A flat greasy patch can be covered with greasy side chains, but this site is not that simple. Target P20, L21, I49, V53, A56, I61 and V64 offer nonpolar surface, while K26 carries a positive charge, E62 a negative one, and N50, H57 and S63 are polar. A binder has to cover the first group without leaving the second unsatisfied.

The target is thioredoxin, a small protein that reduces disulfide bonds in other proteins through a pair of cysteines. The binder is an antibody Fv with a heavy chain (HC) and a light chain (LC), each numbered sequentially from its first residue. All the structures and binding effects here are calculated; none has been measured.

Target, thioredoxin: MLQEWKKEENDFVALYFYTPLCGTCKVGERMLEVVQVALPEVKIYKVNINLHVEWAHEWKIESVPCLVVVKGGKVVEKRYAMQSVGHLYELLKEKLG

Starting antibody, HC and LC: VH: DVQLQESGPSLVKPSQTLSLTCSVTGDSIDSDYWSWIRKFPGNRLEYMGYVEDDGEAAYNPSLKSRISITRDTSKNQYYLDLNSVTTEDTATYYCANGAFDYWGQGTLVTVSA VL: DIVLTQSPATLSVTPGNSVSLSCRASQSVISFLHWYQQKSHESPRLLIKYASSRESGIPSRFRGRGRGTRFRLSINSVETEDFGMYFCQQVLQAPLTFGGGTKLEIK

This is the structural model for those sequences.
């Protein structure tokens, strides 16, 4: 189960922006749960936009689902297409360095 | 093909509990969000709340804890309970899935003495 | 709560002409706005998600646009089956809210 982000500081974090009432968001969440098991060194959190509207504005989220990867305090990836477990794994592994 | 259908009483007396059932076919309620929406006389729509595939629910604060949305996965049904109704709760009640692309037909509930 | 104000309340049009319906939000909803059609004695029908993404099966004459606080639904060459109520809904901030609707009627 992905944890809700508590806005804790991390040098490398993946943030999965979602809303309730979004079926494709649940599919992407399941994919990232698998990735989290395969890459335990990467912190993957979810963010409920309906409860954190200010973060949707701050991170310029246009629709959900949306995955944002932050490294060293900077956004290094933002994507709206989750595609597959394999694609997400390779993405996060590549960005981790 | 997903279909939703509301069922329940069409007339409820003030102070009673309004109880409705949404029967879902063509998909499992284990995999989505399931909502209740109502439309008042005069065409005003109000989002009431949802129950999630894990049984967690969230509600519109305007309903002041009068509302409960629950499910029974063995029957593929989810439910609305609205306590302490008044005539202001007279509306057409709709069930819908999380993406709002499937809606029931709606059921008119009149609250009257 | 985010208030959605739809205008005009009623729009009369001759079939074949084009129309544009307005939805204004009391604060920015980014692009988290949906459009619905509701005909008499029917349930709402989702037309547009996230301001501009047309639902599967919705004719291309329906087009949504807008961002922030101002949104429009355009219907090119209105057909007789298009008459009815149109609602916008914001899906950014709980509680989710709907506009008051625009009635599209035959002129």
């Amino acid at each position: 189960m992905l944890q809700e982000w508590k806005k804790e500081e991390n040098d490398f974090v993946a943030l999965y922006f979602y809303t309730p009432l979004c079926g494709t968001c649940k599919v992407g969440e399941r994919m990232l749960e698998v990735v989290q098991v395969a890459l335990p060194e990467v912190k993957i959190y979810k963010v409920n936009i309906n409860l954190h509207v200010e973060w949707a504005h701050e991170w310029k989220i246009e629709s959900v689902p949306c995955l944002v990867v932050v490294k060293g305090g900077k956004v290094v990836e933002k994507r709206y297409a989750m595609q597959s477990v394999g694609h997400l794994y390779e993405l996060l592994k590549e960005k981790l360095g | 093909d997903v279909q939703l259908q509301e069922s329940g009483p069409s007339l409820v007396k003030p102070s009673q509990t309004l109880s409705l059932t949404c029967s879902v076919t063509g998909d499992s309620i284990d995999s989505d969000y399931w909502s209740w929406i109502r439309k008042f006389p005069g065409n005003r729509l109000e989002y009431m709340g949802y129950v999630e595939d894990d049984g967690e629910a969230a509600y519109n604060p305007s309903l002041k804890s009068r509302i409960s949305i629950t499910r029974d996965t063995s029957k593929n049904q989810y439910y609305l309970d609205l306590n302490s109704v008044t005539t202001e709760d007279t509306a057409t009640y709709y069930c819908a899935n999380g993406a709002f692309d499937y809606w029931g037909q709606g059921t008119l509930v009149t609250v009257s003495a | 709560d985010i208030v959605l104000t739809q205008s005009p309340a009623t729009l009369s049009v001759t079939p074949g002409n084009s129309v544009s319906l307005s939805c204004r939000a009391s604060q920015s909803v980014i692009s988290f706005l949906h459009w619905y059609q509701q005909k008499s004695h029917e349930s709402p029908r989702l037309l547009i998600k996230y301001a501009s993404s047309r639902e599967s099966g919705i004719p291309s004459r329906f087009r949504g646009r807008g961002r922030g606080t101002r949104f429009r639904l355009s219907i090119n060459s209105v057909e007789t089956e298009d008459f009815g109520m149109y609602f916008c809904q914001q899906v950014l901030q709980a509680p989710l809210t709907f506009g008051g609707g625009t009635k599209l009627e035959i002129k």

In the starting model, HC Y33, Y47, Y50 and F100 cover target P20 and L21, and HC D53 pairs with K26. On the other side, LC I30, F32 and Y50 lie along A56, H57 and the I61 to V64 stretch, while the LC CDR3 loop meets N50 and V53. Each round edits the baseline, meaning the best design so far.

## Round 1: LC Q93I

Q: LC Q93 sits in CDR3 and rests on target V53. What happens when this polar amide becomes a branched, nonpolar side chain?

A: Predicted binding is much weaker, so the baseline stays. I93 still rests on V53, but LC F32 loses I61 and the LC V91 backbone loses its H-bond to N50. An inference is that the amide suits this spot better than a purely nonpolar group.

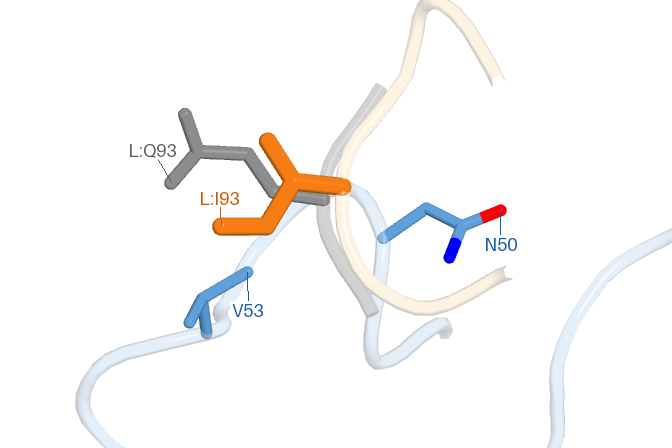
Close-up of LC Q93I, with the old side chain in gray, the new one in orange and target N50 and V53 in blue. Dashes in these pictures mark polar contacts in a single prediction; the text counts only contacts that most of the models share.

## Round 2: HC G98D

Q: HC G98, in CDR3, only grazes target L21 and C22. What does an acidic side chain do there?

A: Predicted binding is essentially unchanged, and the baseline is kept. D98 makes fuller contact with L21, but a charged group gains little from a nonpolar neighbor, which may be why the extra contact doesn't show.

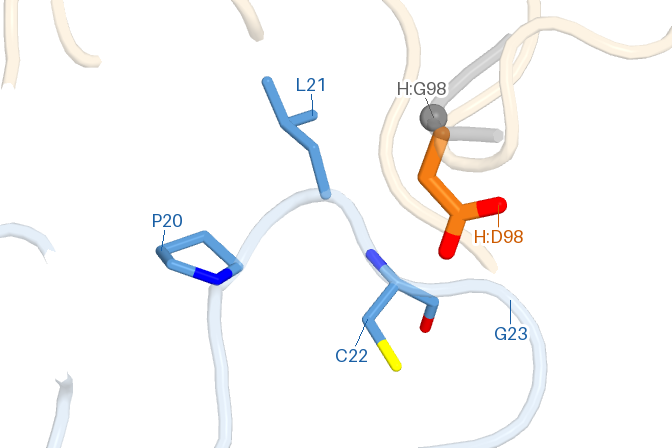
Close-up of HC G98D near target P20, L21, C22 and G23.

## Round 3: HC Y33I + HC D53Y + LC F32Y

Q: HC Y33 (CDR1) covers target P20, L21 and K26, HC D53 (CDR2) forms a salt bridge with K26, and LC F32 (CDR1) fills the space between I49 and V64. How does changing all three turn out?

A: The trio underperforms the baseline in silico and is dropped. I33 keeps P20 and L21 but loses K26. Y53 lies against K26 without the charge pairing. Y32 keeps every contact of F32 and adds a side-chain H-bond to the backbone of I61. The lost salt bridge is a plausible cause, though the three edits can't be separated.

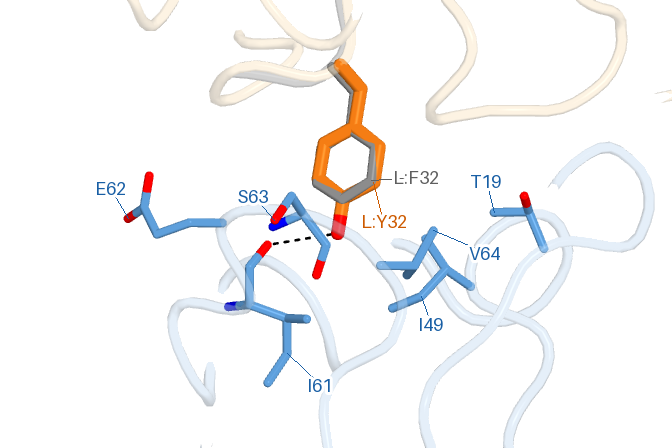
Close-up of LC F32Y among target T19, I49, I61, E62, S63 and V64.

## Round 4: HC Y33L + LC S31L + LC Y50G

Q: Here HC Y33 is edited again, along with LC S31 (CDR1), whose side chain H-bonds to the backbone of target E62, and LC Y50 (CDR2), which covers S63 and V64. Can the interface do without these groups?

A: Predicted binding is much weaker, and the baseline stands. L33 loses K26, L31 merely grazes E62, and G50 has no side chain to reach the target. LC F32 also loses I61, while LC L92 gains I49. An inference is that too much contact and H-bonding goes at once; no single edit can be blamed.

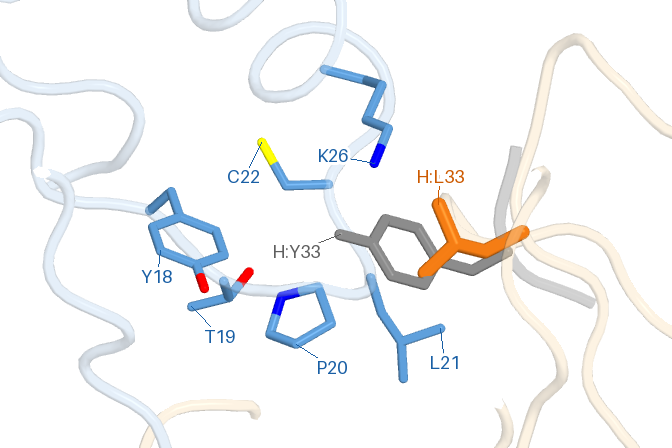
Close-up of HC Y33L beside target Y18, T19, P20, L21, C22 and K26.

## Round 5: HC D101E

Q: HC D101 is in CDR3 but has no steady contact with the target. Does a slightly longer acid matter?

A: No change to speak of in predicted binding, and the baseline remains. E101 doesn't reach the target either, and the charge is the same, which fits the flat result.

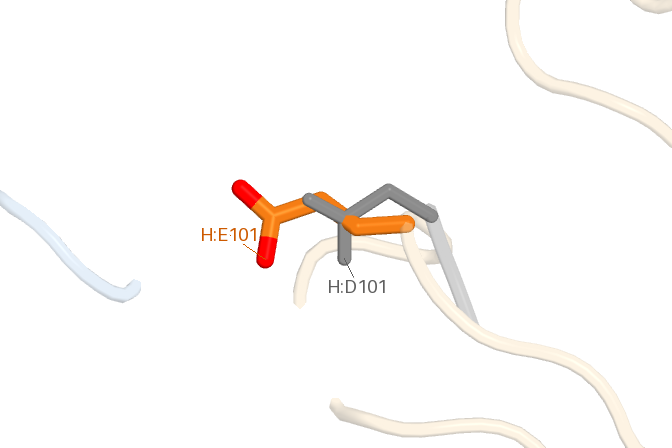
Close-up of HC D101E, where no target residue is close enough to be drawn.

## Round 6: HC Y50W

Q: HC Y50, in CDR2, lies on target P20 and L21. Is a larger aromatic side chain a good substitute?

A: W50 underperforms in silico, so Y50 stays in the baseline. The new residue covers the same P20 and L21, so the contacts don't explain the loss. Tryptophan's extra bulk may fit less well, but that is only an inference.

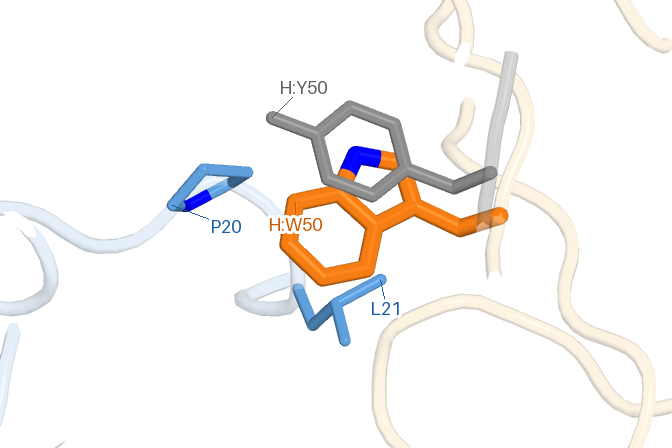
Close-up of HC Y50W over target P20 and L21.

## Round 7: HC A99G + HC F100M + LC V91T

Q: All three residues are in CDR3 loops. HC A99 grazes target L21, HC F100 packs against it, and the LC V91 backbone H-bonds to N50. What does this joint change do?

A: Predicted binding is stronger, and all three edits enter the baseline. M100 still covers L21. T91 keeps the backbone H-bond to N50 and adds contact with L21, while G99 now grazes C22 and G23. Elsewhere, the HC G98 backbone bonds to that of C22, and HC Y33 gains Y18, but HC Y33 and Y50 both lose L21. The contacts show a trade, not a clear cause, and the credit can't be divided.

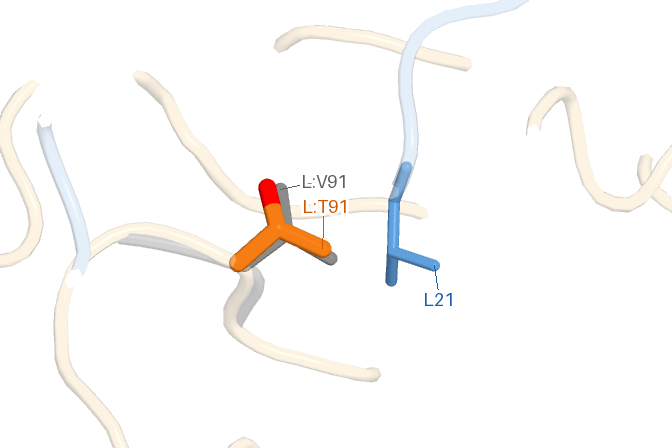
Close-up of LC V91T facing target L21.

## Round 8: LC Y50R

Q: In the baseline, LC Y50 (CDR2) covers target S63 and V64, and its side chain H-bonds to the V64 backbone. Would a long, positively charged side chain serve as well?

A: Predicted binding is weaker, and the baseline keeps its tyrosine. R50 H-bonds to S63 and rests on it, but gives up V64. LC S31 loses its H-bond to the E62 backbone, and LC F32 loses I61. An inference is that an aromatic ring suits nonpolar V64 better than a charged group.

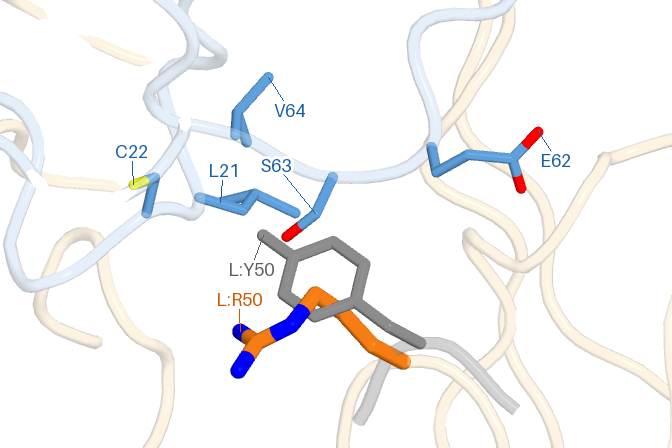
Close-up of LC Y50R near target L21, C22, E62, S63 and V64.

## Round 9: HC I29V

Q: HC I29 belongs to CDR1 but doesn't touch the target. Does trimming it slightly have any effect?

A: Predicted binding holds level, so the edit isn't adopted. V29 makes no target contact either, although LC S31 gains an H-bond to E62. Two nonpolar side chains of similar size, both away from the target, would be expected to behave alike.

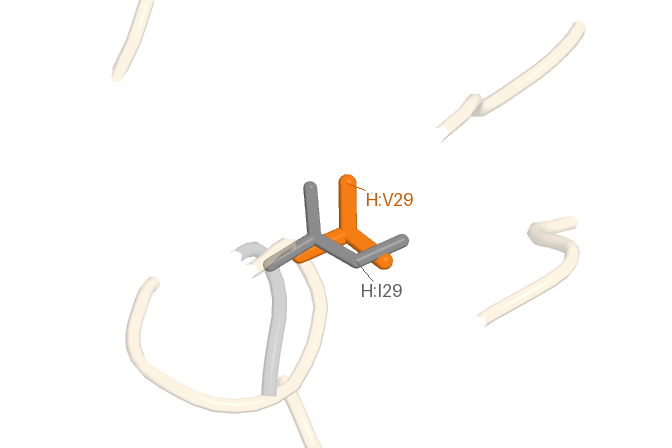
Close-up of HC I29V, with no target residue near enough to be drawn.

## Round 10: HC Y50W + LC I30N + LC A94G

Q: HC Y50 rests on target P20, LC I30 (CDR1) covers A56, H57 and E62, and the LC A94 backbone (CDR3) bonds to that of N50. What follows from editing all three?

A: The combination underperforms in silico, and the baseline is unchanged. W50 adds L21. N30 swaps its packing for H-bonds to H57 and to the backbones of A56 and I61, and G94 loses touch with N50. LC S31 gains contacts with E62, but the HC E52 salt bridge with K26 disappears, as do HC Y33's contact with Y18 and the backbone bond between HC G98 and C22. Lost nonpolar cover at LC 30 may contribute, but the edits can't be told apart.

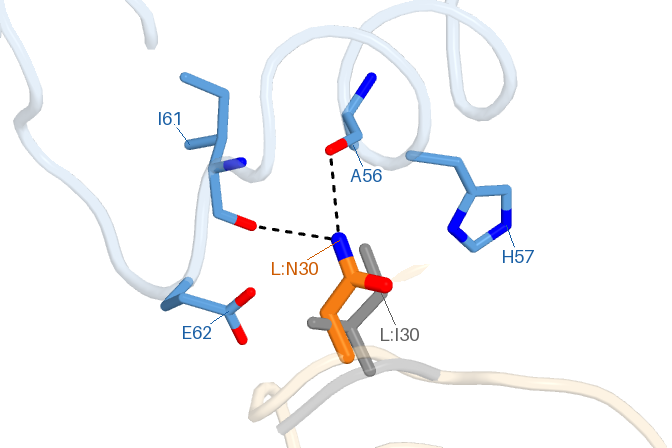
Close-up of LC I30N near target A56, H57, I61 and E62.

## Round 11: LC S31Y + LC F32Q + LC L96R

Q: LC S31 and F32 are neighbors in CDR1, one H-bonding to the target E62 backbone and the other buried among I49, I61, E62, S63 and V64. LC L96, in CDR3, covers L21. How do larger or more polar groups fare?

A: Predicted binding is much weaker, and the baseline stays. The model can't place the edited side chains reliably, so there are no new contacts to read. Polar Q32 and charged R96 both replace nonpolar groups, a likely mismatch, but the shares are unknown.

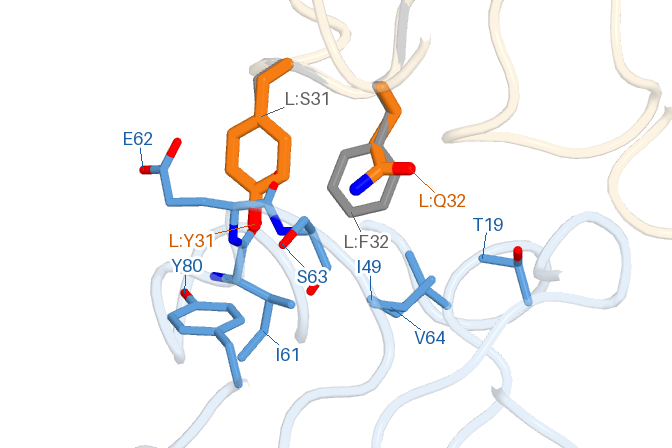
Close-up of LC S31Y and LC F32Q, laid onto the earlier pose, near target T19, I49, I61, E62, S63, V64 and Y80.

## Round 12: HC Y33Q

Q: HC Y33 (CDR1) now covers target Y18, P20 and K26. Can a smaller, polar amide replace the ring?

A: It comes out about even in silico, and Y33 stays in the baseline. Q33 loses Y18 and K26 but rests on P20 and H-bonds to its backbone. Three other contacts fade: HC G98 with C22, LC Y50 with V64, and LC A94 with N50. The new H-bond may offset lost aromatic contact.

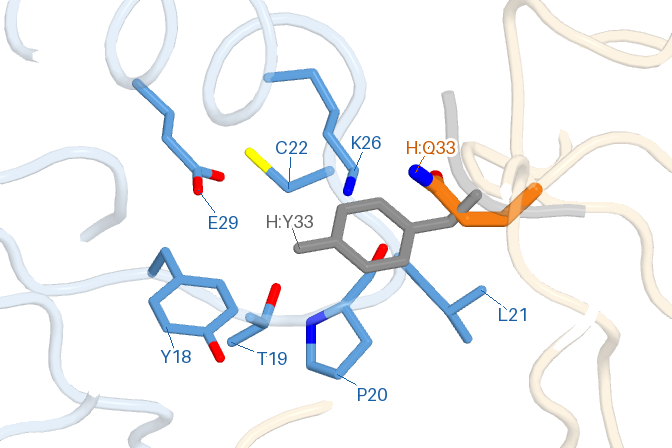
Close-up of HC Y33Q near target Y18, T19, P20, L21, C22, K26 and E29.

## Round 13: HC Y33I + HC Y50V + LC L92P

Q: Two HC tyrosines that cover target P20 become aliphatic, and LC L92 (CDR3), which rests on V53 and H-bonds to N50 through its backbone, becomes proline. What is the result?

A: Predicted binding is far weaker, so nothing is carried forward. No reliable placement emerges for the new residues, and their contacts stay unknown. Proline is rigid and may disturb the backbone link to N50, but that is an inference about one edit of three.

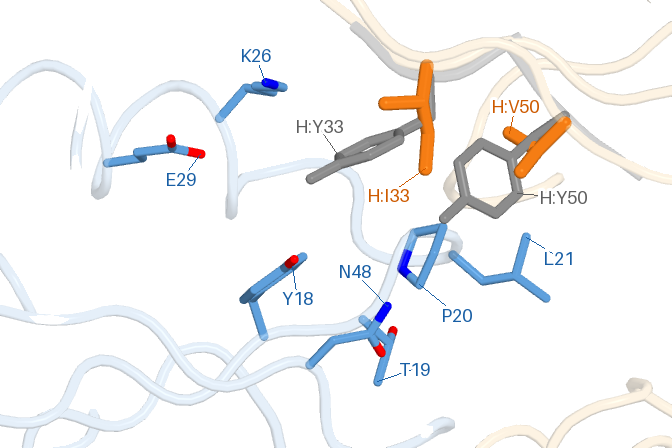
Close-up of HC Y33I and HC Y50V, laid onto the earlier pose, near target Y18, T19, P20, L21, K26, E29 and N48.

## Round 14: LC A94L

Q: LC A94 (CDR3) meets target N50 through a bond between backbones. What does a larger nonpolar side chain do?

A: L94 outperforms the baseline in silico and joins it. The backbone bond gives way to side-chain packing on N50, and HC Y50 regains L21. HC E52 trades its salt bridge with K26 for an H-bond to Y18, in a less comfortable spot near the like-charged E4, and LC S31 loses its H-bond to the E62 backbone. The added side-chain contact may outweigh these losses.

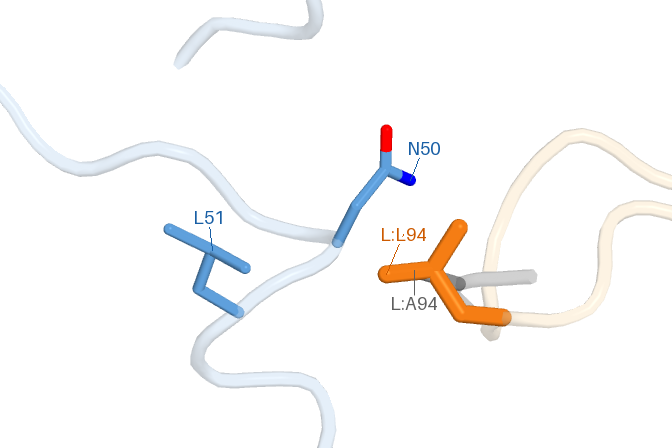
Close-up of LC A94L against target N50 and L51.

## Round 15: HC Y50L + HC E52M + LC Q93E

Q: In CDR2, HC Y50 covers target P20 and L21 and H-bonds to N48 and N50, while HC E52 touches Y18 and P20 and H-bonds to Y18 and N48. LC Q93 rests on V53. How does the interface take these changes?

A: Badly: predicted binding is much weaker, and the baseline holds. L50 keeps only P20, M52 loses all steady contact, and E93 still rests on V53. HC Y33 also loses Y18, and HC G98 loses C22. Leucine and methionine side chains can't replace the lost H-bonds, a likely factor, though E93 may matter too.

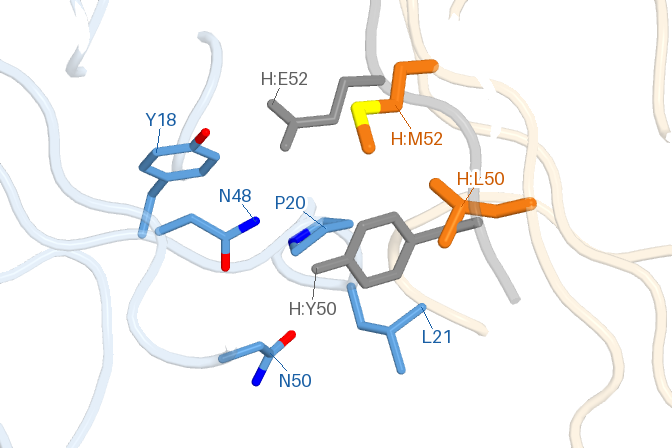
Close-up of HC Y50L and HC E52M near target Y18, P20, L21, N48 and N50.

## Round 16: LC I30L

Q: LC I30 (CDR1) covers target A56, H57 and E62. Does it matter where the side chain branches?

A: Hardly: predicted binding is about the same, and I30 remains in the baseline. L30 keeps A56 and H57 but loses E62, which LC S31 now touches, and HC E52 moves clear of E4. Similar size and nonpolarity probably explain the tie.

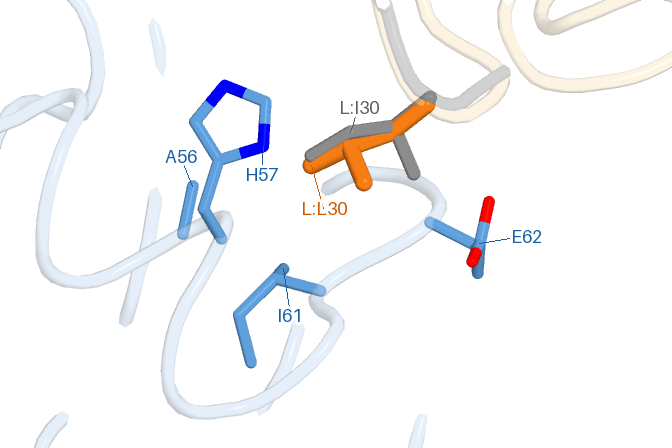
Close-up of LC I30L near target A56, H57, I61 and E62.

## Round 17: HC Y33T + LC Q93N + LC L96P

Q: HC Y33 covers target Y18, P20 and K26, while LC Q93 and L96, both in CDR3, rest on V53 and L21. What do a small hydroxyl, a shorter amide and a proline bring?

A: Predicted binding is stronger, and the trio becomes part of the baseline. T33 loses Y18 but rests on P20, H-bonds to its backbone, and H-bonds to K26. N93 keeps V53, while P96 barely reaches L21. HC E52 regains its salt bridge with K26, giving up Y18 and the crowding near E4. The HC G99 backbone bonds to that of L21, and HC Y50 loses its H-bond to N48. Better polar pairing around K26 is a reasonable inference, but the edits share the credit.

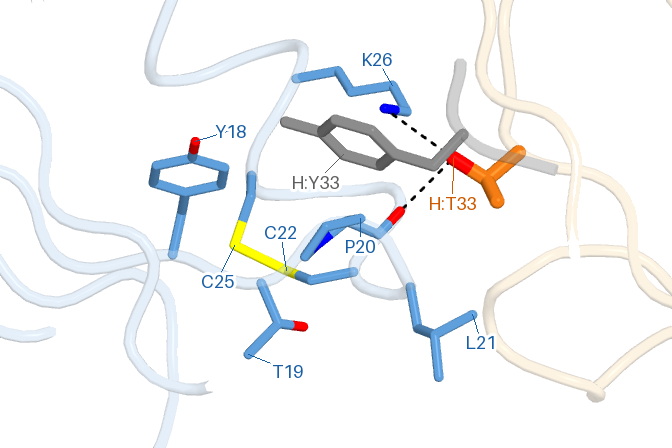
Close-up of HC Y33T near target Y18, T19, P20, L21, C22, C25 and K26.

## Round 18: LC S28R + LC Y50D + LC L94W

Q: LC S28 (CDR1) grazes target H57, LC Y50 (CDR2) covers S63, and LC L94 (CDR3) packs on N50. Do a charge at each of the first two and a bulky ring at the third help?

A: Together they underperform in silico, and the baseline stays as it was. R28 gains an H-bond to H57 and packs on it. D50 exchanges packing for an H-bond to S63, and W94 only grazes N50. The weakened contact at LC 50 and 94 may outweigh the gain at 28, but the edits aren't separated.

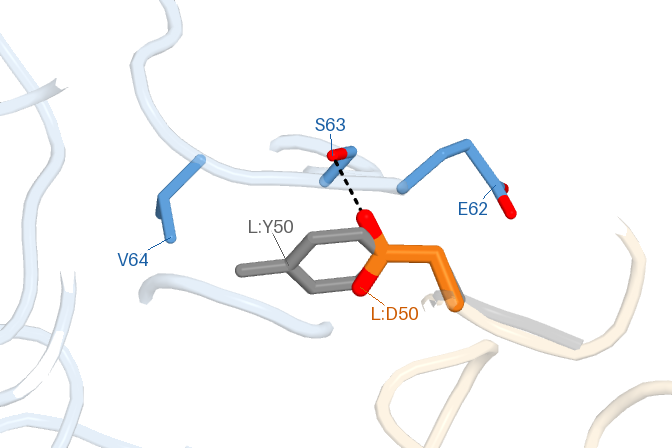
Close-up of LC Y50D near target E62, S63 and V64.

## The best design

The best design is the baseline set in round 17. It carries HC Y33T + A99G + F100M and LC V91T + Q93N + A94L + L96P, and its predicted binding is far stronger than the starting antibody's.

Final antibody, HC and LC: VH: DVQLQESGPSLVKPSQTLSLTCSVTGDSIDSDTWSWIRKFPGNRLEYMGYVEDDGEAAYNPSLKSRISITRDTSKNQYYLDLNSVTTEDTATYYCANGGMDYWGQGTLVTVSA VL: DIVLTQSPATLSVTPGNSVSLSCRASQSVISFLHWYQQKSHESPRLLIKYASSRESGIPSRFRGRGRGTRFRLSINSVETEDFGMYFCQQTLNLPPTFGGGTKLEIK

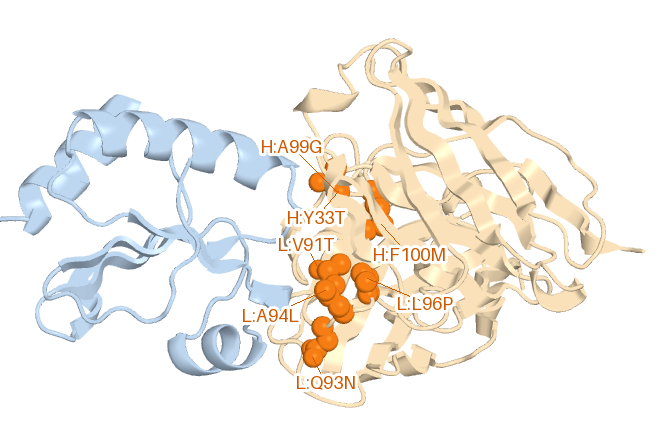
The whole final complex, with the target in pale blue, the binder in pale orange and the side chains that differ from the start as orange spheres.

## What this target wants from a binder

Around target P20 and L21, the predictions favor tyrosine at HC 50. Tryptophan is weaker there even alone, and leucine and valine appear only in losing combinations. HC 33 doesn't need its ring: glutamine holds level and threonine belongs to a winning set, both H-bonding to the P20 backbone, while isoleucine and leucine occur only in losing sets. Near K26, acids at HC 52 and 53 are the sensible choice, since both form salt bridges in the final model and the sets that remove either one lose.

Along I49 to V64, keep a large aromatic at LC 32 and a tyrosine at LC 50; arginine at 50 is weaker on its own. LC 30 wants an aliphatic side chain, and isoleucine or leucine will do. Serine at LC 31 is best left small and polar, though its replacements were only tried in company.

At N50 and V53, LC 94 favors leucine; glycine and tryptophan sit in losing sets. LC 93 seems to want an amide: isoleucine alone is much weaker, glutamate is in a losing set, and asparagine is in a winning one. LC 92 is best kept as leucine, with proline a risk. The CDR3 edits at HC 99 and 100 and LC 91 and 96 arrived in winning groups, so their separate worth is unknown.

Avoid trading nonpolar cover for charge, or acids near K26 for neutral groups. Expect little from edits at HC 29 and 101, which don't touch the target.